Interviewer: Which surface of the target does this binder cover?

Designer: A mostly greasy one. The target is dehydrogenase/reductase SDR family member 11 from Lygus hesperus, and the sequence may be only part of it. The binder, a nanobody, lies over a helix rich in isoleucine, leucine, valine and alanine, with a glutamine among them, and reaches neighbouring strand ends and a loop. Structures and binding outcomes here are all computed predictions; nothing is measured.

Interviewer: Here are the starting sequences, numbered straight along each chain rather than by an antibody scheme.
Target: MSDLEGKVVIVTGASSGIGEAIVVQLVDAGLRVAGLARRIGRVEKLAQSLEGKKGALSPVKCDVSVEDEVKNAFAWVEANLGPPTALINNAGVLKQGVLTAHPVTV
Starting binder: QVKLEESGGGLVQAGGSLRLSCAASGRTDSILFMGWFRQTPGKERELVAAIASLRGPTHYADSVKGRFTISRDNAKSTVYLQMNSLKPEDTAVYYCAAYTFRTFEDYWGPGTQVTVSS

This is the structural model for those sequences.
């Protein structure tokens, strides 16, 4: 299906090497990506470098170990980008060694 | 969808080496990253190494850093795990996995047994 354009995806660990690669690939495919990271400087630079692509990257400062920060990040995404289609928990893979991907359906 | 097939497992003496291969077929253009996980009975699968499809950044578990190397052959959609200086603690079933953005699902191979004898 070619209708991935405009769908909203949340990526955790977006400042990591693998996280950055994931984000670029998703933006190239036309998705609206919220890139969550504790320190967003690298994600902000990445978002600038992706200007003009089919999709977009929105940096979101978030420490995924802090429940309230996660709740606030998701609320921001819903309010500003729309309901997310999927969560790619890249930070969980890097820290916990568990491949976790969660389709989010409305 | 994506299909994964592992090969290269087997029995090896401690200190030895093995090279695992994982061939991906199907809609491989939607793969975001691939990786190797391992599992011993009664324990959760643990990440061993991962490699992103775009530009190939890698990640390794602390227990294998300096001993294992993940790499990718773009021409064949194949990911490799070079395992050197093997220890009995590395004995496990090794699974290849891929995560795709088309379905937002993880795909797994059937696994290959690696046994390291002391």
That starting binder is the first parent. How does I31F/S53Y/L54V, all in its first two binding loops, CDR1 and CDR2, change affinity for the target?

Designer: It probably leaves it unchanged, so the parent stays. Binder I31 holds target Q25 through a backbone hydrogen bond, and F31 keeps it. Binder L54 lies against target A21 and V24, while V54 meets Q25 instead. S53 only grazes Q25, and Y53 finds no lasting partner. Binder F104 also loses target I88. My inference is that position 31 tolerates the swap because its backbone, not its side chain, makes the bond.

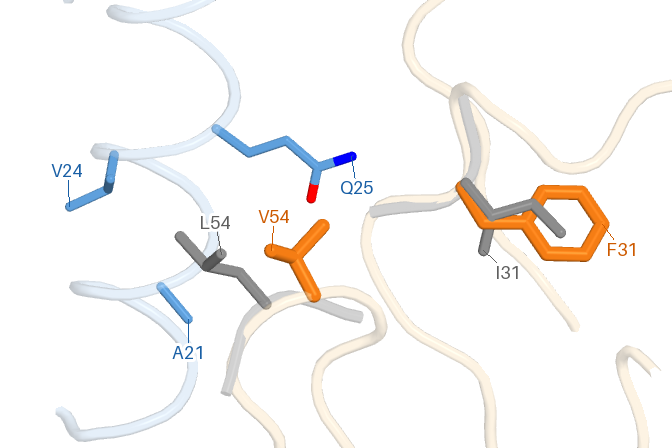
I31F and L54V beside target A21, V24 and Q25, with the old side chains in gray, the new ones in orange and the target's residues in blue. Dashes in these pictures mark polar contacts in a single prediction; the description keeps to bonds found in a majority of the models.

Interviewer: Now CDR3, with F101Y/D106Y. Might this variant be expected to bind the target more poorly?

Designer: No; it should bind better, by a large predicted margin, and both swaps carry forward into a new parent. Y101 keeps every partner F101 has: target L4, Q25, L26 and A29. D106 packs against target L99, whereas Y106 lightly touches L99, T100 and A101. Binder F104 trades I88 for T85, and F37 and W108 let go of L99. The contact list therefore doesn't explain the size of the gain. Perhaps an uncharged aromatic ring at 106 suits this nonpolar neighbourhood better than aspartate's charge.

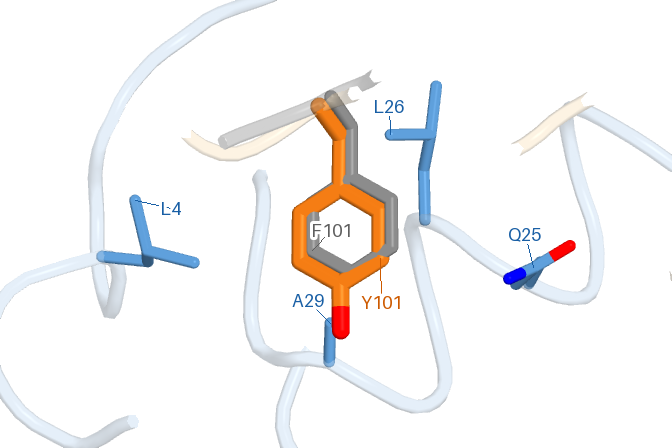
F101Y beside target L4, Q25, L26 and A29.

Interviewer: The next candidate is I31L/L32I, in CDR1. Does it favour or disfavour binding to the target?

Designer: It disfavours binding, strongly, by prediction. The parent stays. In the parent, I31 makes its backbone bond to target Q25, and L32 nestles against target I22, Q25 and L26. For the variant, the model can't settle on a placement, so there are no new contacts to trust. All these side chains are greasy and similar in size, so simple chemistry doesn't explain the drop, and the two swaps can't be separated.

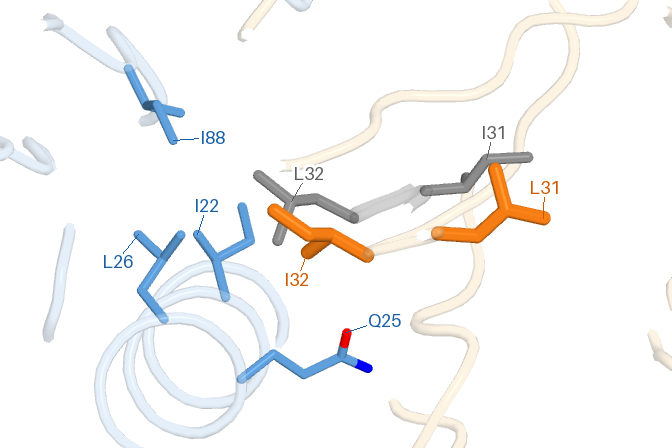
I31L and L32I beside target I22, Q25, L26 and I88.

Interviewer: L32I/L54Q pairs one of those swaps with a change in CDR2. In which direction does it shift affinity for the target?

Designer: Downward; affinity likely drops, plainly but not drastically. The parent stays. I32 keeps target I22 and L26 but loses Q25. At 54, leucine covers target A21 and V24, while glutamine turns up against Q25 instead. A polar side chain probably suits that nonpolar pair less well, though L32I may share the blame.

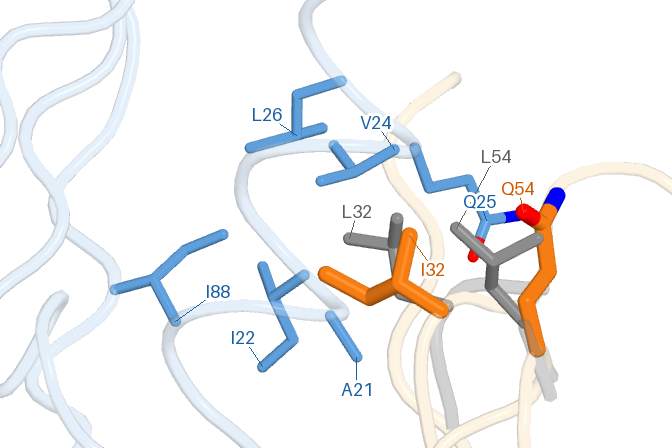
L32I and L54Q beside target A21, I22, V24, Q25, L26 and I88.

Interviewer: Take S53Y/L54F/Y99N, two swaps in CDR2 and one in CDR3. Does this variant lose or gain affinity relative to the parent?

Designer: It loses affinity, by a large predicted margin, and the parent stays. Y99 rests on target I88; N99 holds nothing steadily. F54 merely brushes Q25, leaving A21 and V24, and Y53 has no lasting contact. Binder A52 loses I18, and F104 loses T85. There are gains too: R55 reaches A21, and F104 reaches L26 and I88. They don't appear to compensate. One likely factor is that small, polar asparagine can't replace an aromatic ring against I88.

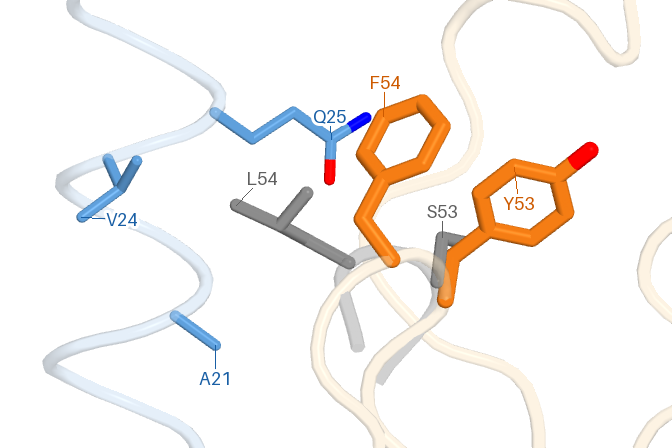
S53Y and L54F beside target A21, V24 and Q25.

Interviewer: L32S/R102V changes CDR1 and CDR3. Is it worse at binding than the parent?

Designer: Yes, much worse, as predicted, so the parent stays. L32 fills in against target I22, Q25 and L26, while R102 lightly touches target M1, D3 and L4. With both replaced, the predicted placement is too uncertain to read. Serine is small and polar, so it probably offers too little to the greasy I22 and L26, but R102V isn't tested separately.

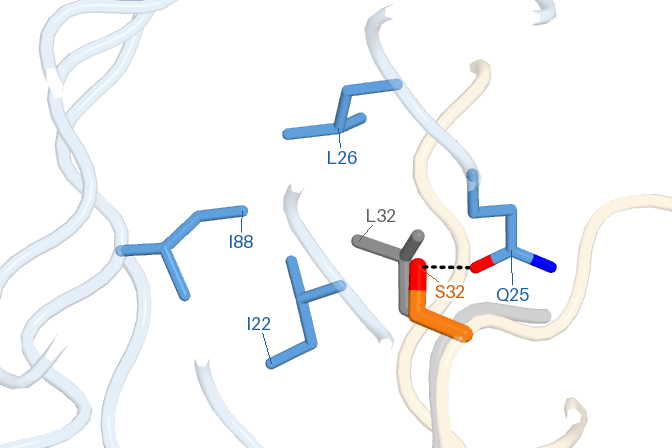
L32S beside target I22, Q25, L26 and I88.

Interviewer: How does I31G/A50I change affinity for the target? One swap is in CDR1, the other in CDR2.

Designer: It probably lowers it, and by a lot. The parent stays. I31 provides the backbone bond to Q25, and A50 only skims target I18. The variant has no dependable modelled position. Isoleucine is much bulkier than alanine and may crowd this spot, although I31G could matter just as much.

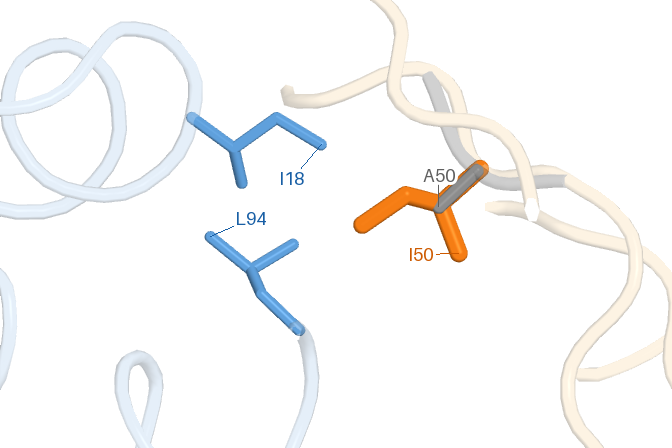
A50I near target I18 and L94, with the variant laid onto the earlier design's pose.

Interviewer: Back in CDR3, there is T100D/Y101F. Might it be expected to bind the target more poorly?

Designer: No; binding should be similar, and the parent stays. F101 retains all of Y101's partners: L4, Q25, L26 and A29. Neither T100 nor D100 holds the target steadily, while F104 picks up target K7. The tyrosine's hydroxyl thus seems dispensable. That hints that the earlier gain from F101Y/D106Y owes more to position 106, though T100D clouds the comparison.

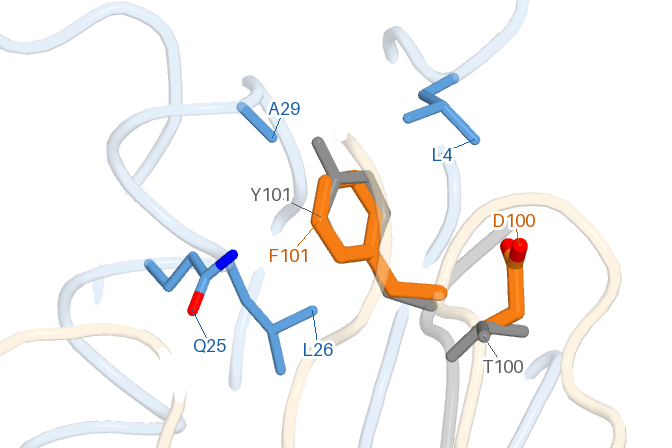
T100D and Y101F beside target L4, Q25, L26 and A29.

Interviewer: H59F/Y99V/R102L touches CDR2 once and CDR3 twice. Does it favour or disfavour binding?

Designer: It disfavours binding, strongly, in the predictions. The parent stays. H59's side chain hydrogen-bonds to the backbone of target L94 and packs there too. Y99 sits on I88, and R102 grazes M1, D3 and L4. No reliable arrangement emerges for the variant. Valine's lack of an aromatic ring against I88 may contribute, but three swaps arrive together.

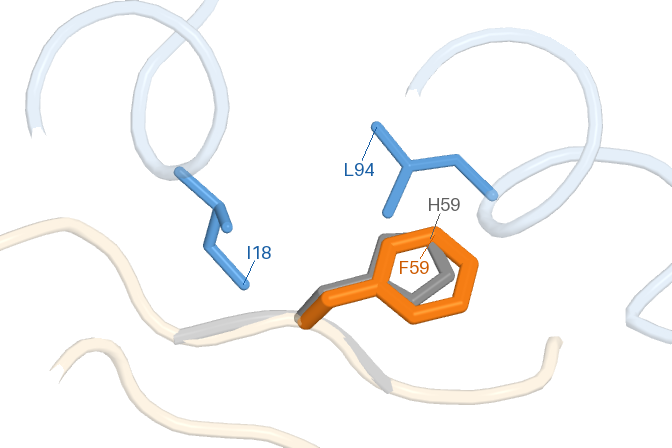
H59F near target I18 and L94, with the variant laid onto the earlier design's pose.

Interviewer: Consider L32V/A50V/L54E, across CDR1 and CDR2. Which way does it shift affinity for the target?

Designer: Downward; affinity likely drops sharply. The parent stays. The swaps disturb L32's contacts with I22, Q25 and L26, A50's light touch on I18, and L54's packing on A21 and V24. The model again gives no trustworthy placement. Glutamate's charge is probably a poor match for nonpolar A21 and V24, but the share belonging to each swap is unknown.

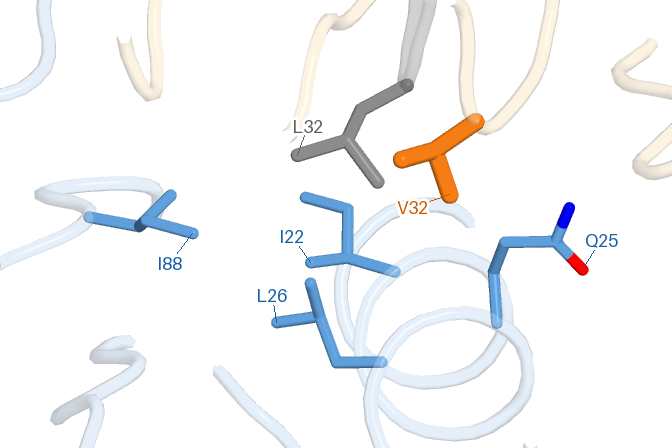
L32V beside target I22, Q25, L26 and I88.

Interviewer: With H59L/Y99F, does the variant lose or gain affinity relative to the parent?

Designer: Neither, by prediction, so the parent stays. L59 gives up the hydrogen bond and packing at L94 but packs on target I18 instead. F99 keeps Y99's place on I88. Greasy leucine finding a greasy partner may offset the lost bond, and an aromatic ring without a hydroxyl looks sufficient at 99.

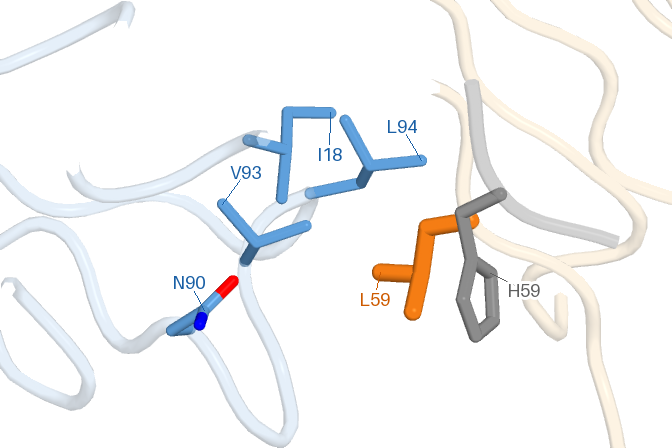
H59L beside target I18, N90, V93 and L94.

Interviewer: L54F/F104E joins CDR2 and CDR3. Is it worse at binding than the parent?

Designer: Yes, far worse, as predicted. The parent stays. F54 holds on to A21 and V24, just as L54 does. F104 packs on target V9, T85 and A86, but E104 keeps only A86, and Y101 loses A29. The likely problem is a negative charge placed among nonpolar residues such as V9 and A86, though L54F comes along with it.

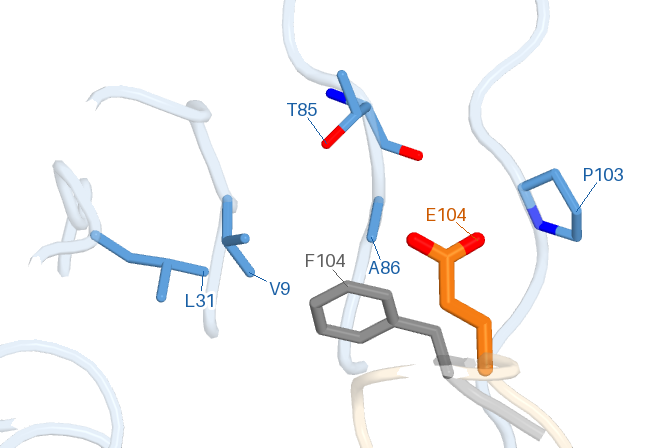
F104E beside target V9, L31, T85, A86 and P103.

Interviewer: How does F33Y/L54I/T100D, with one swap in each CDR, change affinity for the target?

Designer: It probably raises it, by a plain margin, and all three swaps carry forward into a new parent. Y33 stays on target I22, as F33 does. I54 keeps A21 and V24 and adds Q25. D100 has no steady partner, like T100. Elsewhere, F37 gains L99, L47 gains L94, and F104 swaps T85 for I88, while A52 loses I18. Isoleucine is still fully nonpolar, which fits A21 and V24, but nothing isolates the swap responsible.

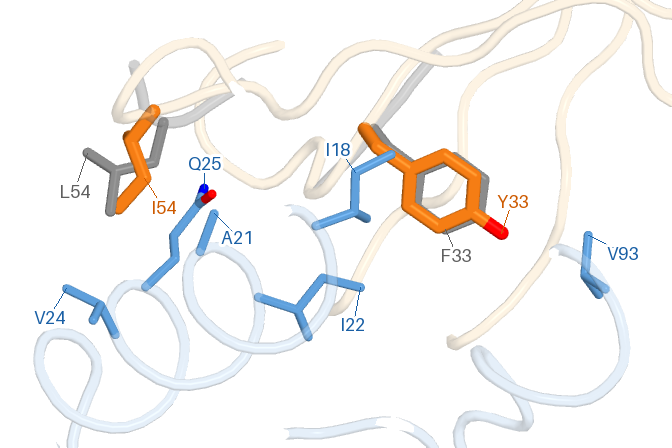
F33Y and L54I beside target I18, A21, I22, V24, Q25 and V93.

Interviewer: Against that parent, T58L/Y99F/Y101H alters CDR2 and CDR3. Might it be expected to bind more poorly?

Designer: Yes, much poorer binding is expected, and the parent stays. T58 lightly touches I18, Y99 packs on I88, and Y101 spans L4, Q25, L26 and A29. The variant's position can't be modelled with confidence. Y99F is tolerated alongside H59L in an earlier parent, so suspicion falls more on the other two. Histidine is smaller and more polar than tyrosine, perhaps a weaker match for L4, L26 and A29.

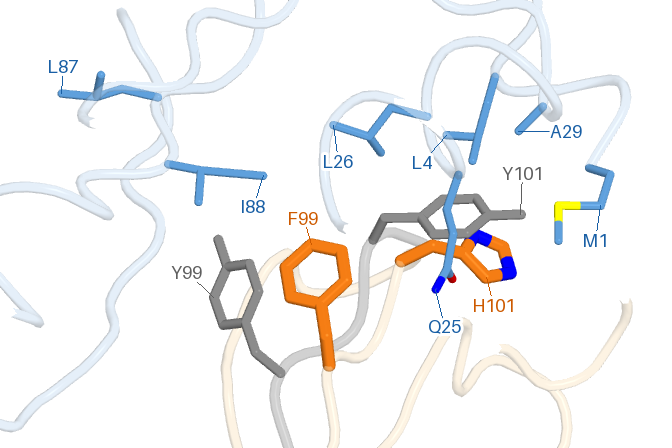
Y99F and Y101H beside target M1, L4, Q25, L26, A29, L87 and I88.

Interviewer: S53T/P57Y stays within CDR2. Does it favour or disfavour binding?

Designer: It disfavours binding, plainly, in the predictions. The parent stays. P57 packs on target G17, I18 and A21; Y57 keeps the first two but loses A21. T53 grazes Q25 as S53 does, and Y101 loses Q25. R55 gains a salt bridge to target E20, evidently not enough to compensate. Tyrosine may simply be too large where compact proline fits.

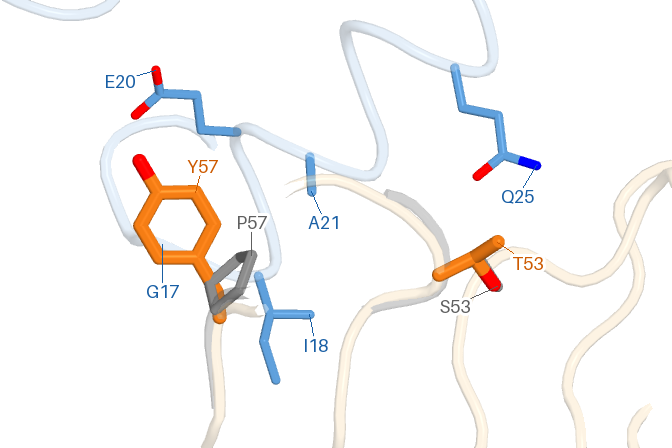
S53T and P57Y beside target G17, I18, E20, A21 and Q25.

Interviewer: And I31Y/Y33F, both in CDR1: which way does affinity shift?

Designer: Downward; affinity likely drops sharply, so the parent stays. Y31 keeps the backbone bond to Q25. F33 keeps I22 and adds L99, A52 regains I18, and R55 pairs with E20. However, L47 loses its backbone-to-backbone bond with target G97 and exchanges L94 for L99, while F37 loses L99. The lost bond may matter, but the contacts don't fully account for so large a drop.

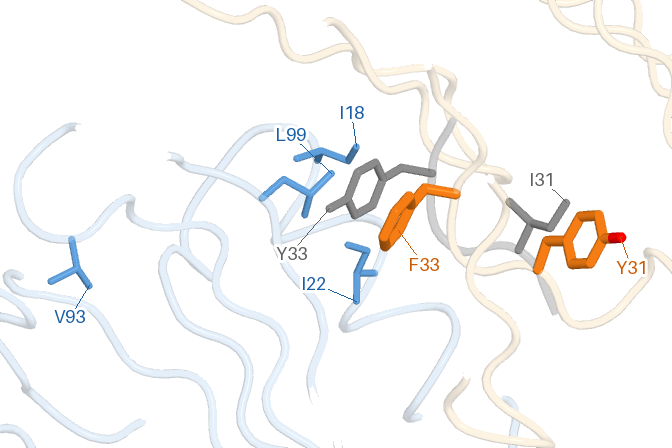
I31Y and Y33F beside target I18, I22, V93 and L99.

Interviewer: Which design is the overall best, then?

Designer: The parent carrying F33Y, L54I, T100D, F101Y and D106Y, predicted to bind far better than the starting binder.
Final binder: QVKLEESGGGLVQAGGSLRLSCAASGRTDSILYMGWFRQTPGKERELVAAIASIRGPTHYADSVKGRFTISRDNAKSTVYLQMNSLKPEDTAVYYCAAYDYRTFEYYWGPGTQVTVSS

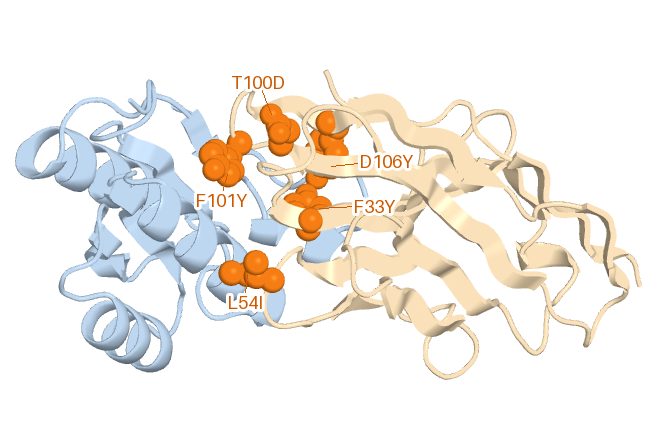
The whole final complex, with the target in pale blue, the binder in pale orange and the side chains that differ from the start as orange spheres.

Interviewer: What does this target want from a binder?

Designer: The predictions favor greasy and aromatic side chains over the helix and strand ends. At 32, leucine serves I22, Q25 and L26; isoleucine, valine and serine all accompany losses, though never alone. At 54, a nonpolar side chain suits A21 and V24, with isoleucine in the best design; glutamine and glutamate appear only in weaker candidates.

In CDR3, keep an aromatic ring at 99 for I88, and tyrosine or phenylalanine at 101 for L4, L26 and A29. Phenylalanine at 104 suits V9 and A86, where a negative charge looks risky. Tyrosine at 106 seems preferable to aspartate, though it is never tested alone.

Position 31 contributes its backbone bond to Q25, yet its side chain still seems to matter: phenylalanine passes in one combination, while leucine, glycine and tyrosine accompany large losses. Keep proline at 57 and small alanine at 50, and preserve L47's backbone bond to G97. Histidine at 59 bonds to L94's backbone, but leucine can apparently stand in. Above all, avoid putting polar or charged groups against the greasy helix, and don't count on one new salt bridge to E20 to make up for lost packing.